# Fitting a nanobody to an acetyltransferase

A glutamate sits on a helix of the target, a negative charge beside a tyrosine and a run of aliphatic side chains. The site belongs to ribosomal protein S18-alanine N-acetyltransferase from Oceanospirillaceae, and it extends over nearby strands and loops.

Target sequence: METSSSIKKRPIDCTVRFAQKSDLNDILRVEQTGYPFPWSQGVFQDCFKPNYYFLVLESSAIGLMGYSVVSNIVGEAHLLNICIDDKFREQGFGQYLLEQTIAHCISDACELMLLEVRVSNGSAIHLYQKLGFTELGIRKNYYPGEGGREDALVLQLPLIQTKIDERV

Starting nanobody: QVQLQESGGGLVQPGGSLRLSCAASGSVSRIHLEGWYRQPPGKQREWVATIFGSGTTSYADSVKGRFAISRDNAKNTVYLQMNDLKPEDTAVYYCNALQPNEDSWGQGTQVTVSS

Predicted starting complex, target first:
Amino acid sequence: METSSSIKKRPIDCTVRFAQKSDLNDILRVEQTGYPFPWSQGVFQDCFKPNYYFLVLESSAIGLMGYSVVSNIVGEAHLLNICIDDKFREQGFGQYLLEQTIAHCISDACELMLLEVRVSNGSAIHLYQKLGFTELGIRKNYYPGEGGREDALVLQLPLIQTKIDERV
Amino acid sequence: QVQLQESGGGLVQPGGSLRLSCAASGSVSRIHLEGWYRQPPGKQREWVATIFGSGTTSYADSVKGRFAISRDNAKNTVYLQMNDLKPEDTAVYYCNALQPNEDSWGQGTQVTVSS
Repeated sequence: METSSSIKKRPIDCTVRFAQKSDLNDILRVEQTGYPFPWSQGVFQDCFKPNYYFLVLESSAIGLMGYSVVSNIVGEAHLLNICIDDKFREQGFGQYLLEQTIAHCISDACELMLLEVRVSNGSAIHLYQKLGFTELGIRKNYYPGEGGREDALVLQLPLIQTKIDERV
Repeated sequence: QVQLQESGGGLVQPGGSLRLSCAASGSVSRIHLEGWYRQPPGKQREWVATIFGSGTTSYADSVKGRFAISRDNAKNTVYLQMNDLKPEDTAVYYCNALQPNEDSWGQGTQVTVSS
């Protein structure tokens, strides 16, 4: 028994669930802490459409701590946004949210996850590579920036779902 | 190349338990997530559980609270503890390991839950 699970640290009592429209104000607040060019409320509102997995990380004691957005296009999952409130960064919550997001895509039989990330975002790139993402290519001048546009690194993670009807 | 071998399946009554094992050999150092899938008779293979390199686990809704995935890194073996088994859990169970740019599957082990 023992060594119990407390070491898991899962970070404090938190869970991942689908976002609801009542979360929007908290989501927008967290987005402002994470990005120089934050998404608008309208962009987040579009993410309640059926082809999105819009997830939140929350704690009953703390409230909303982060979110992720995936668009599923015919089994190709695009991770469009993932953000943790700056008060909770560097404590493993981003990795946990990303892992749960990947698991939701696996559960829905997605075959591949793709993302774009600023080439300068070394910490995010390191996390993605640690989770098995590999480089697919570069999109030049993809992101806006104050001194001009910045390239995006395109990363992929196969979420292999073996064909079930190999006999056909 | 990673080779996977499942074991521990069998016939069990409803409410019973089984523990499946998946031993990995070969180039195991690059595995970054592992999982269990099952294929019920006449149906498509479906996801059951995943364990990440961090130890984080996730489960299909149909098995939450009854199944537990775990890993023994010293033995390169992933387990699926299955409790409170039901007839609808009858399936061939497969383990899977994902490495960059490739995945590996075991040959499967049969679990049959029948009164």

Every structure and binding outcome here is a computer prediction, not a measurement. Numbering runs sequentially along each chain, not by an antibody scheme. All changes are in the binder, and each variant is built on and compared with the working design, the best so far.

## 1. Positions 54 and 57

Problem: S54 hydrogen-bonds to the target's glutamate, E99, and T57 makes a backbone hydrogen bond to target Q100. Does S to R at position 54, with T to D at position 57, make this binder stickier?

Solution: No, it is predicted to be less sticky, and the starting design stays. No reliable pose emerges, perhaps because arginine, despite its complementary charge, is too long to replace serine's close bond.

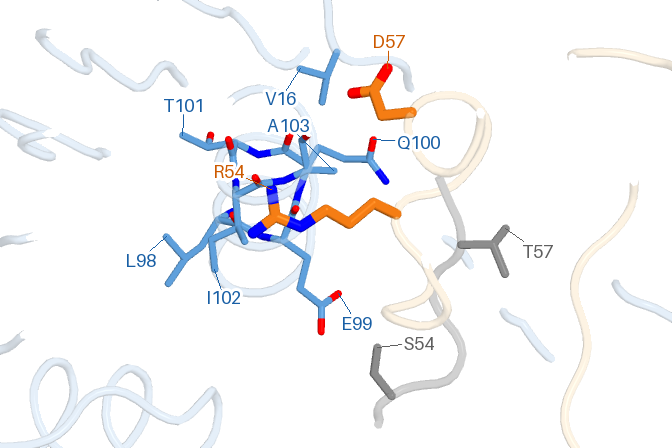
S to R at position 54 and T to D at position 57, overlaid on the earlier pose, with old side chains gray, new ones orange, and target residues including E99 and Q100 blue. Each close-up shows one of several predicted models, with close polar atoms joined by dashes; the description keeps to bonds found in a majority of the models.

## 2. Position 98

Problem: L98, in CDR3, rests against target P158. Does L to F at position 98 leave affinity intact?

Solution: No, predicted affinity drops, so leucine stays. The binder cannot be placed with confidence; the larger ring may not fit these particular surroundings.

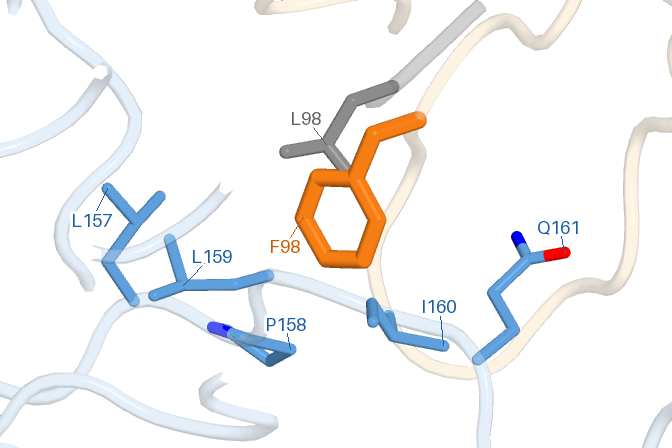
L to F at position 98, near target P158, L159 and I160.

## 3. Positions 32 and 103

Problem: H32, in CDR1, lies against target L131 and G132, while D103, in CDR3, grazes target I160. True or false: H to F at position 32, with D to Q at position 103, strengthens binding.

Solution: True, predicted binding improves greatly, and both changes enter the working design. F32 keeps histidine's contacts and adds target L157. Q103 leans on target I160 and hydrogen-bonds to the backbone of target L159. A nonpolar ring plausibly suits the leucines, and an amide the backbone, but their contributions cannot be separated.

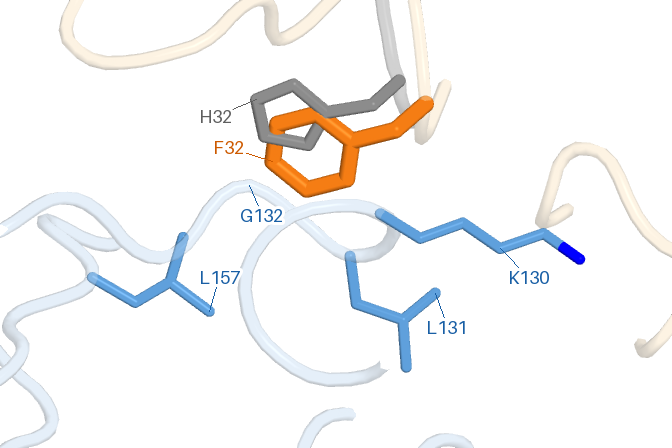
H to F at position 32, near target L131, G132 and L157.

## 4. Position 98

Problem: L98 now only brushes target P158. Does L to F at position 98 make this binder stickier?

Solution: Yes, it is predicted to be stickier, and F98 is kept. The ring settles on target L159, and binder T57 regains its backbone bond to target Q100. The same change hurts in variant 2, so its value appears to depend on position 32, position 103 or both.

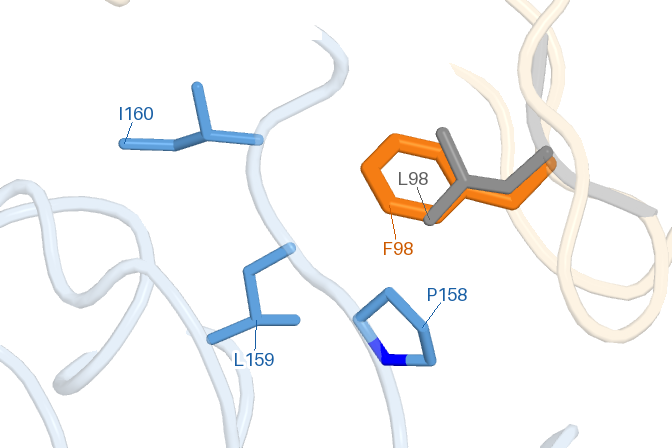
L to F at position 98, beside target P158, L159 and I160.

## 5. Positions 54 and 101

Problem: S54 bonds to target E99, and N101, in CDR3, touches and hydrogen-bonds to target T134. Does S to V at position 54, with N to R at position 101, leave affinity intact?

Solution: No, computed affinity drops sharply, and the variant is set aside. It has no dependable pose. Valine lacks a hydroxyl and arginine is much longer than asparagine, so either bond could be lost.

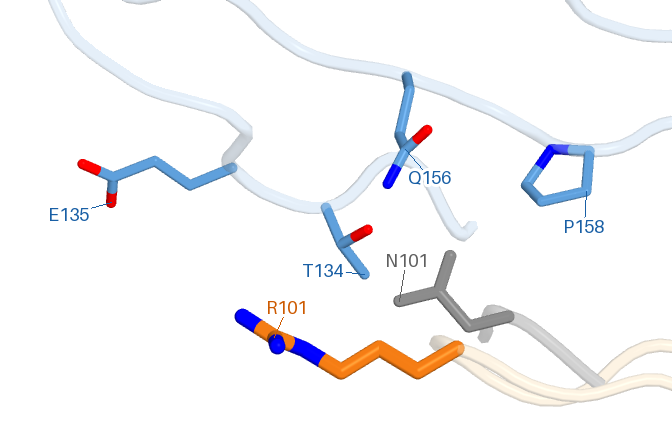
N to R at position 101, near target T134, E135 and Q156.

## 6. Positions 58 and 103

Problem: S58, in CDR2, skims target Q100 and A103, while Q103 bonds to the backbone of target L159. True or false: S to H at position 58, with Q to F at position 103, strengthens binding.

Solution: False; modelled binding gets much weaker, and neither change stays. The binder's placement is uncertain. Phenylalanine cannot supply glutamine's hydrogen bond, and histidine may crowd the target helix.

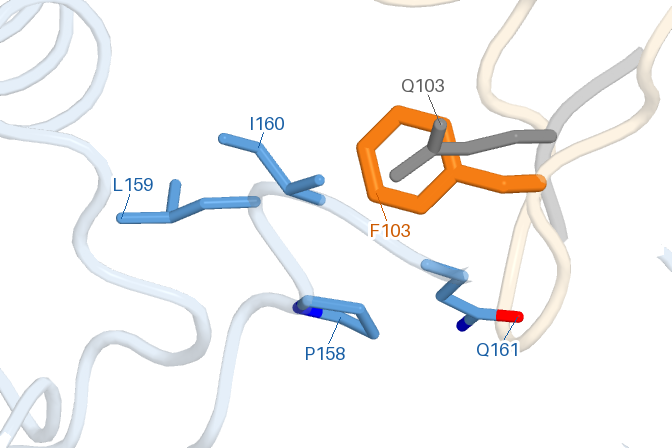
Q to F at position 103, near target L159 and I160.

## 7. Positions 32 and 56

Problem: F32 contacts target L131, G132 and L157. T56, in CDR2, touches target Y96 and E99 and hydrogen-bonds to the latter. Does F to I at position 32, with T to M at position 56, make the binder stickier?

Solution: No, it is predicted to be far less sticky, so the working design stands. I32 misses target L157. M56 adds contact with target Q100 but forms no bond to E99, and binder T57 loses its backbone bond. Any of these losses could contribute.

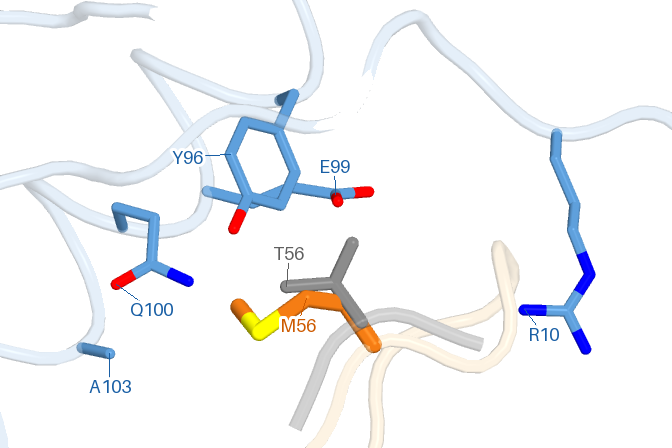
T to M at position 56, near target Y96, E99 and Q100.

## 8. Position 54

Problem: S54, in CDR2, hydrogen-bonds to target E99. Does S to N at position 54 leave affinity intact?

Solution: No, predicted affinity falls steeply, and serine stays. No convincing pose appears, although asparagine can also donate hydrogen bonds. Alongside the arginine and valine variants, this single change suggests that the position needs a small hydroxyl side chain.

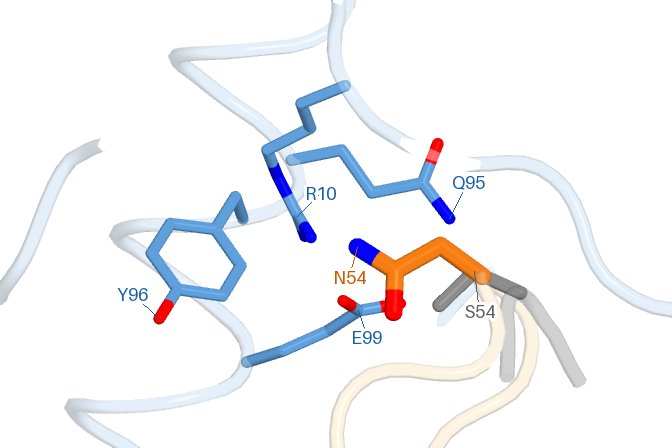
S to N at position 54, overlaid on the earlier pose near target Q95, Y96 and E99.

## 9. Positions 52 and 98

Problem: F52, in CDR2, presses against target E99 and I102, and F98 against target L159. True or false: F to R at position 52, with F to L at position 98, strengthens binding.

Solution: False; computed binding is much weaker, and both rings stay. The pose is unresolved. Leucine undoes the gain of variant 4, and arginine probably suits the nonpolar target I102 poorly.

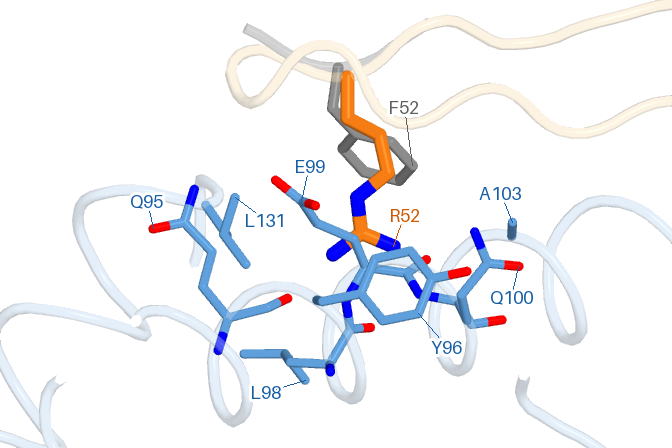
F to R at position 52, overlaid on the earlier pose near target E99, A103 and L131.

## 10. Positions 100 and 103

Problem: P100, in CDR3, lightly touches target G132 and T134, and Q103 bonds to the backbone of target L159. Does P to K at position 100, with Q to S at position 103, make the binder stickier?

Solution: No, it is expected to be far less sticky, and both changes are dropped. No trustworthy pose is found. Removing proline may loosen the loop, and serine may be too short to reach the target backbone.

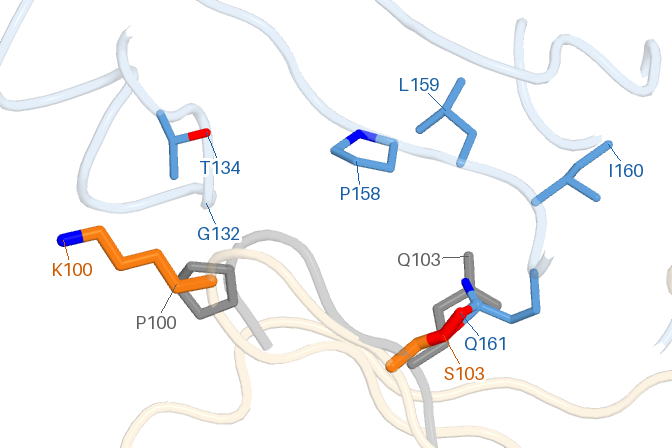
P to K at position 100 and Q to S at position 103, near target G132, T134 and L159.

## 11. Positions 32 and 101

Problem: F32 sits against target L131, G132 and L157, and N101 bonds to target T134. Does F to Y at position 32, with N to Y at position 101, leave affinity intact?

Solution: No, modelled affinity drops a long way, and the working design stands. Yet both tyrosines keep the old contacts, and Y32 adds a hydrogen bond to the backbone of target P158. The contacts do not explain this loss.

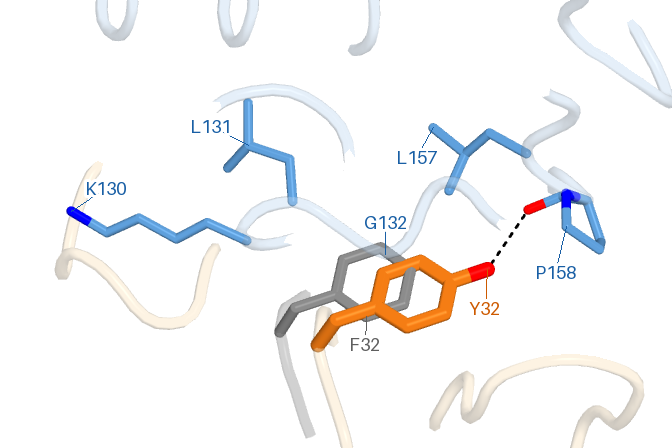
F to Y at position 32, near target L131, L157 and P158.

## 12. Positions 98 and 100

Problem: F98 rests on target L159, and P100 grazes target G132 and T134. True or false: F to P at position 98, with P to W at position 100, strengthens binding.

Solution: False; predicted binding gets weaker, and neither change is kept. P98 contacts target P158, L159 and I160, and W100 brushes target Q161, but the binder shifts. F32 trades target L157 for K130, T56 stops packing against target E99, and T57 loses its bond to target Q100. Reshaping CDR3 seems to disturb the other loops.

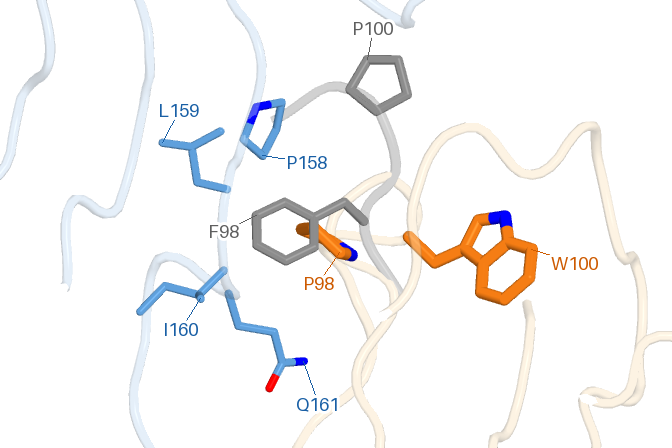
F to P at position 98 and P to W at position 100, near target P158 to Q161, with the old binder overlaid on the new pose.

## 13. Positions 56 and 103

Problem: T56 touches target Y96 and bonds to target E99, while Q103 bonds to the backbone of target L159. Does T to Y at position 56, with Q to L at position 103, make the binder stickier?

Solution: No, the prediction is far less sticky, and the variant is discarded. It finds no clear pose. Tyrosine may be too bulky against the helix, and leucine's side chain cannot hydrogen-bond.

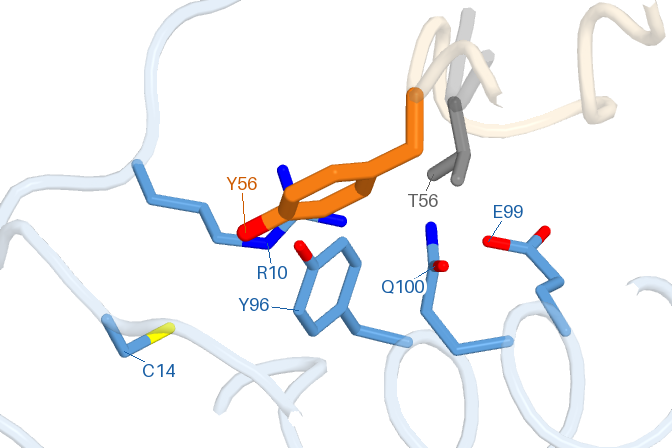
T to Y at position 56, overlaid on the earlier pose near target Y96, E99 and Q100.

## 14. Positions 30 and 56

Problem: R30, in CDR1, has no lasting target contact. T56 lies against target Y96 and E99, bonding to the glutamate. Does R to G at position 30, with T to S at position 56, leave affinity intact?

Solution: No, predicted affinity actually increases, and both changes join the working design. S56 keeps the Y96 contact and the E99 bond but no longer packs against E99, while G30 stays off the target. A smaller hydroxyl side chain may fit more easily, or glycine may relax CDR1.

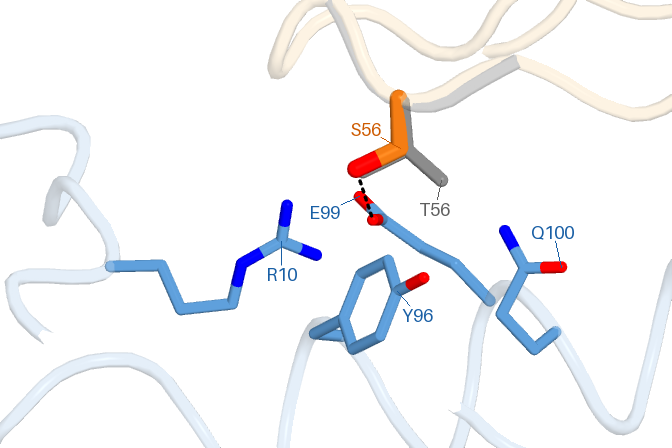
T to S at position 56, near target Y96 and E99.

## 15. Positions 34 and 53

Problem: Neither E34, in CDR1, nor G53, in CDR2, touches the target consistently. True or false: E to M at position 34, with G to N at position 53, strengthens binding.

Solution: True, computed binding improves, and both changes are carried forward. Neither new residue makes a steady target contact, so contacts do not explain the gain. An effect on loop shape is possible.

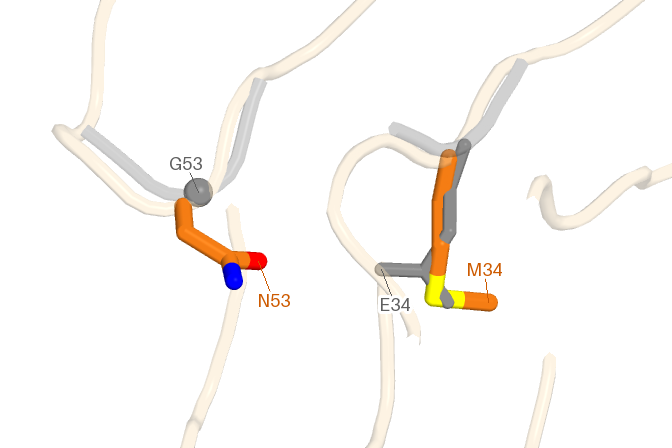
E to M at position 34 and G to N at position 53, with no target residue close enough to draw.

## 16. Positions 32 and 56

Problem: F32 contacts target L131, G132 and L157, while S56 touches target Y96 and bonds to target E99. Does F to D at position 32, with S to T at position 56, make the binder stickier?

Solution: No, it is predicted to be far less sticky, and neither change stays. No reliable pose forms. Earlier designs tolerate threonine, so a charge among the target's leucines is the likelier cause, though it is not tested alone.

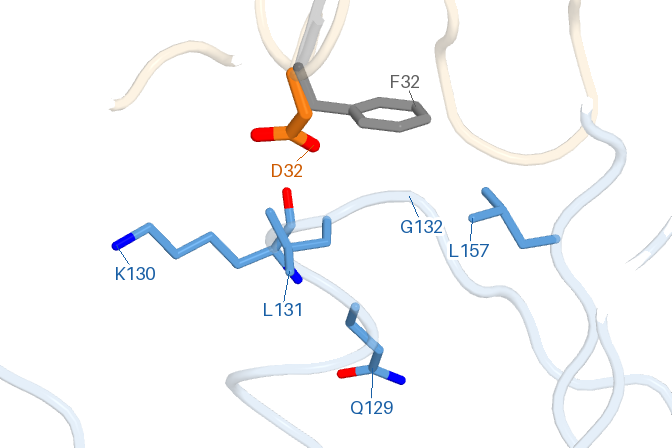
F to D at position 32, near target L131, G132 and L157.

## What the target wants

The best design is variant 15, predicted to bind far better than the start. It carries G30, F32, M34, N53, S56, F98 and Q103.

Final sequence: QVQLQESGGGLVQPGGSLRLSCAASGSVSGIFLMGWYRQPPGKQREWVATIFNSGSTSYADSVKGRFAISRDNAKNTVYLQMNDLKPEDTAVYYCNAFQPNEQSWGQGTQVTVSS

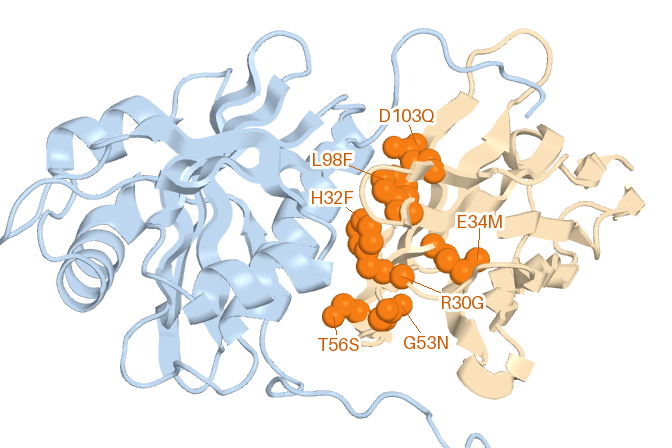
The whole final complex, with the target pale blue, the binder pale orange and side chains that differ from the start as orange spheres.

Along the target helix, the predictions favor small hydroxyl side chains at binder positions 54 and 56, both bonding to target E99, with binder T57 making a backbone bond to target Q100. For the nonpolar surfaces they favor phenylalanines: F52 by target I102 and A103, F32 on target L131, G132 and L157, and, once F32 and Q103 are present, F98 on target L159 and I160.

In CDR3 they favor amides, with N101 bonding to target T134 and Q103 to the target backbone at P158 and L159. The binder's framework adds contacts that no variant tests: W47 on target I106 and S107, Y37 and W105 on target I160, and R45 on target I164.

The predictions disfavor larger side chains at binder positions 54 and 56, charges at 32 and 52, and replacing P100, N101 or Q103, although most of this evidence comes from paired changes.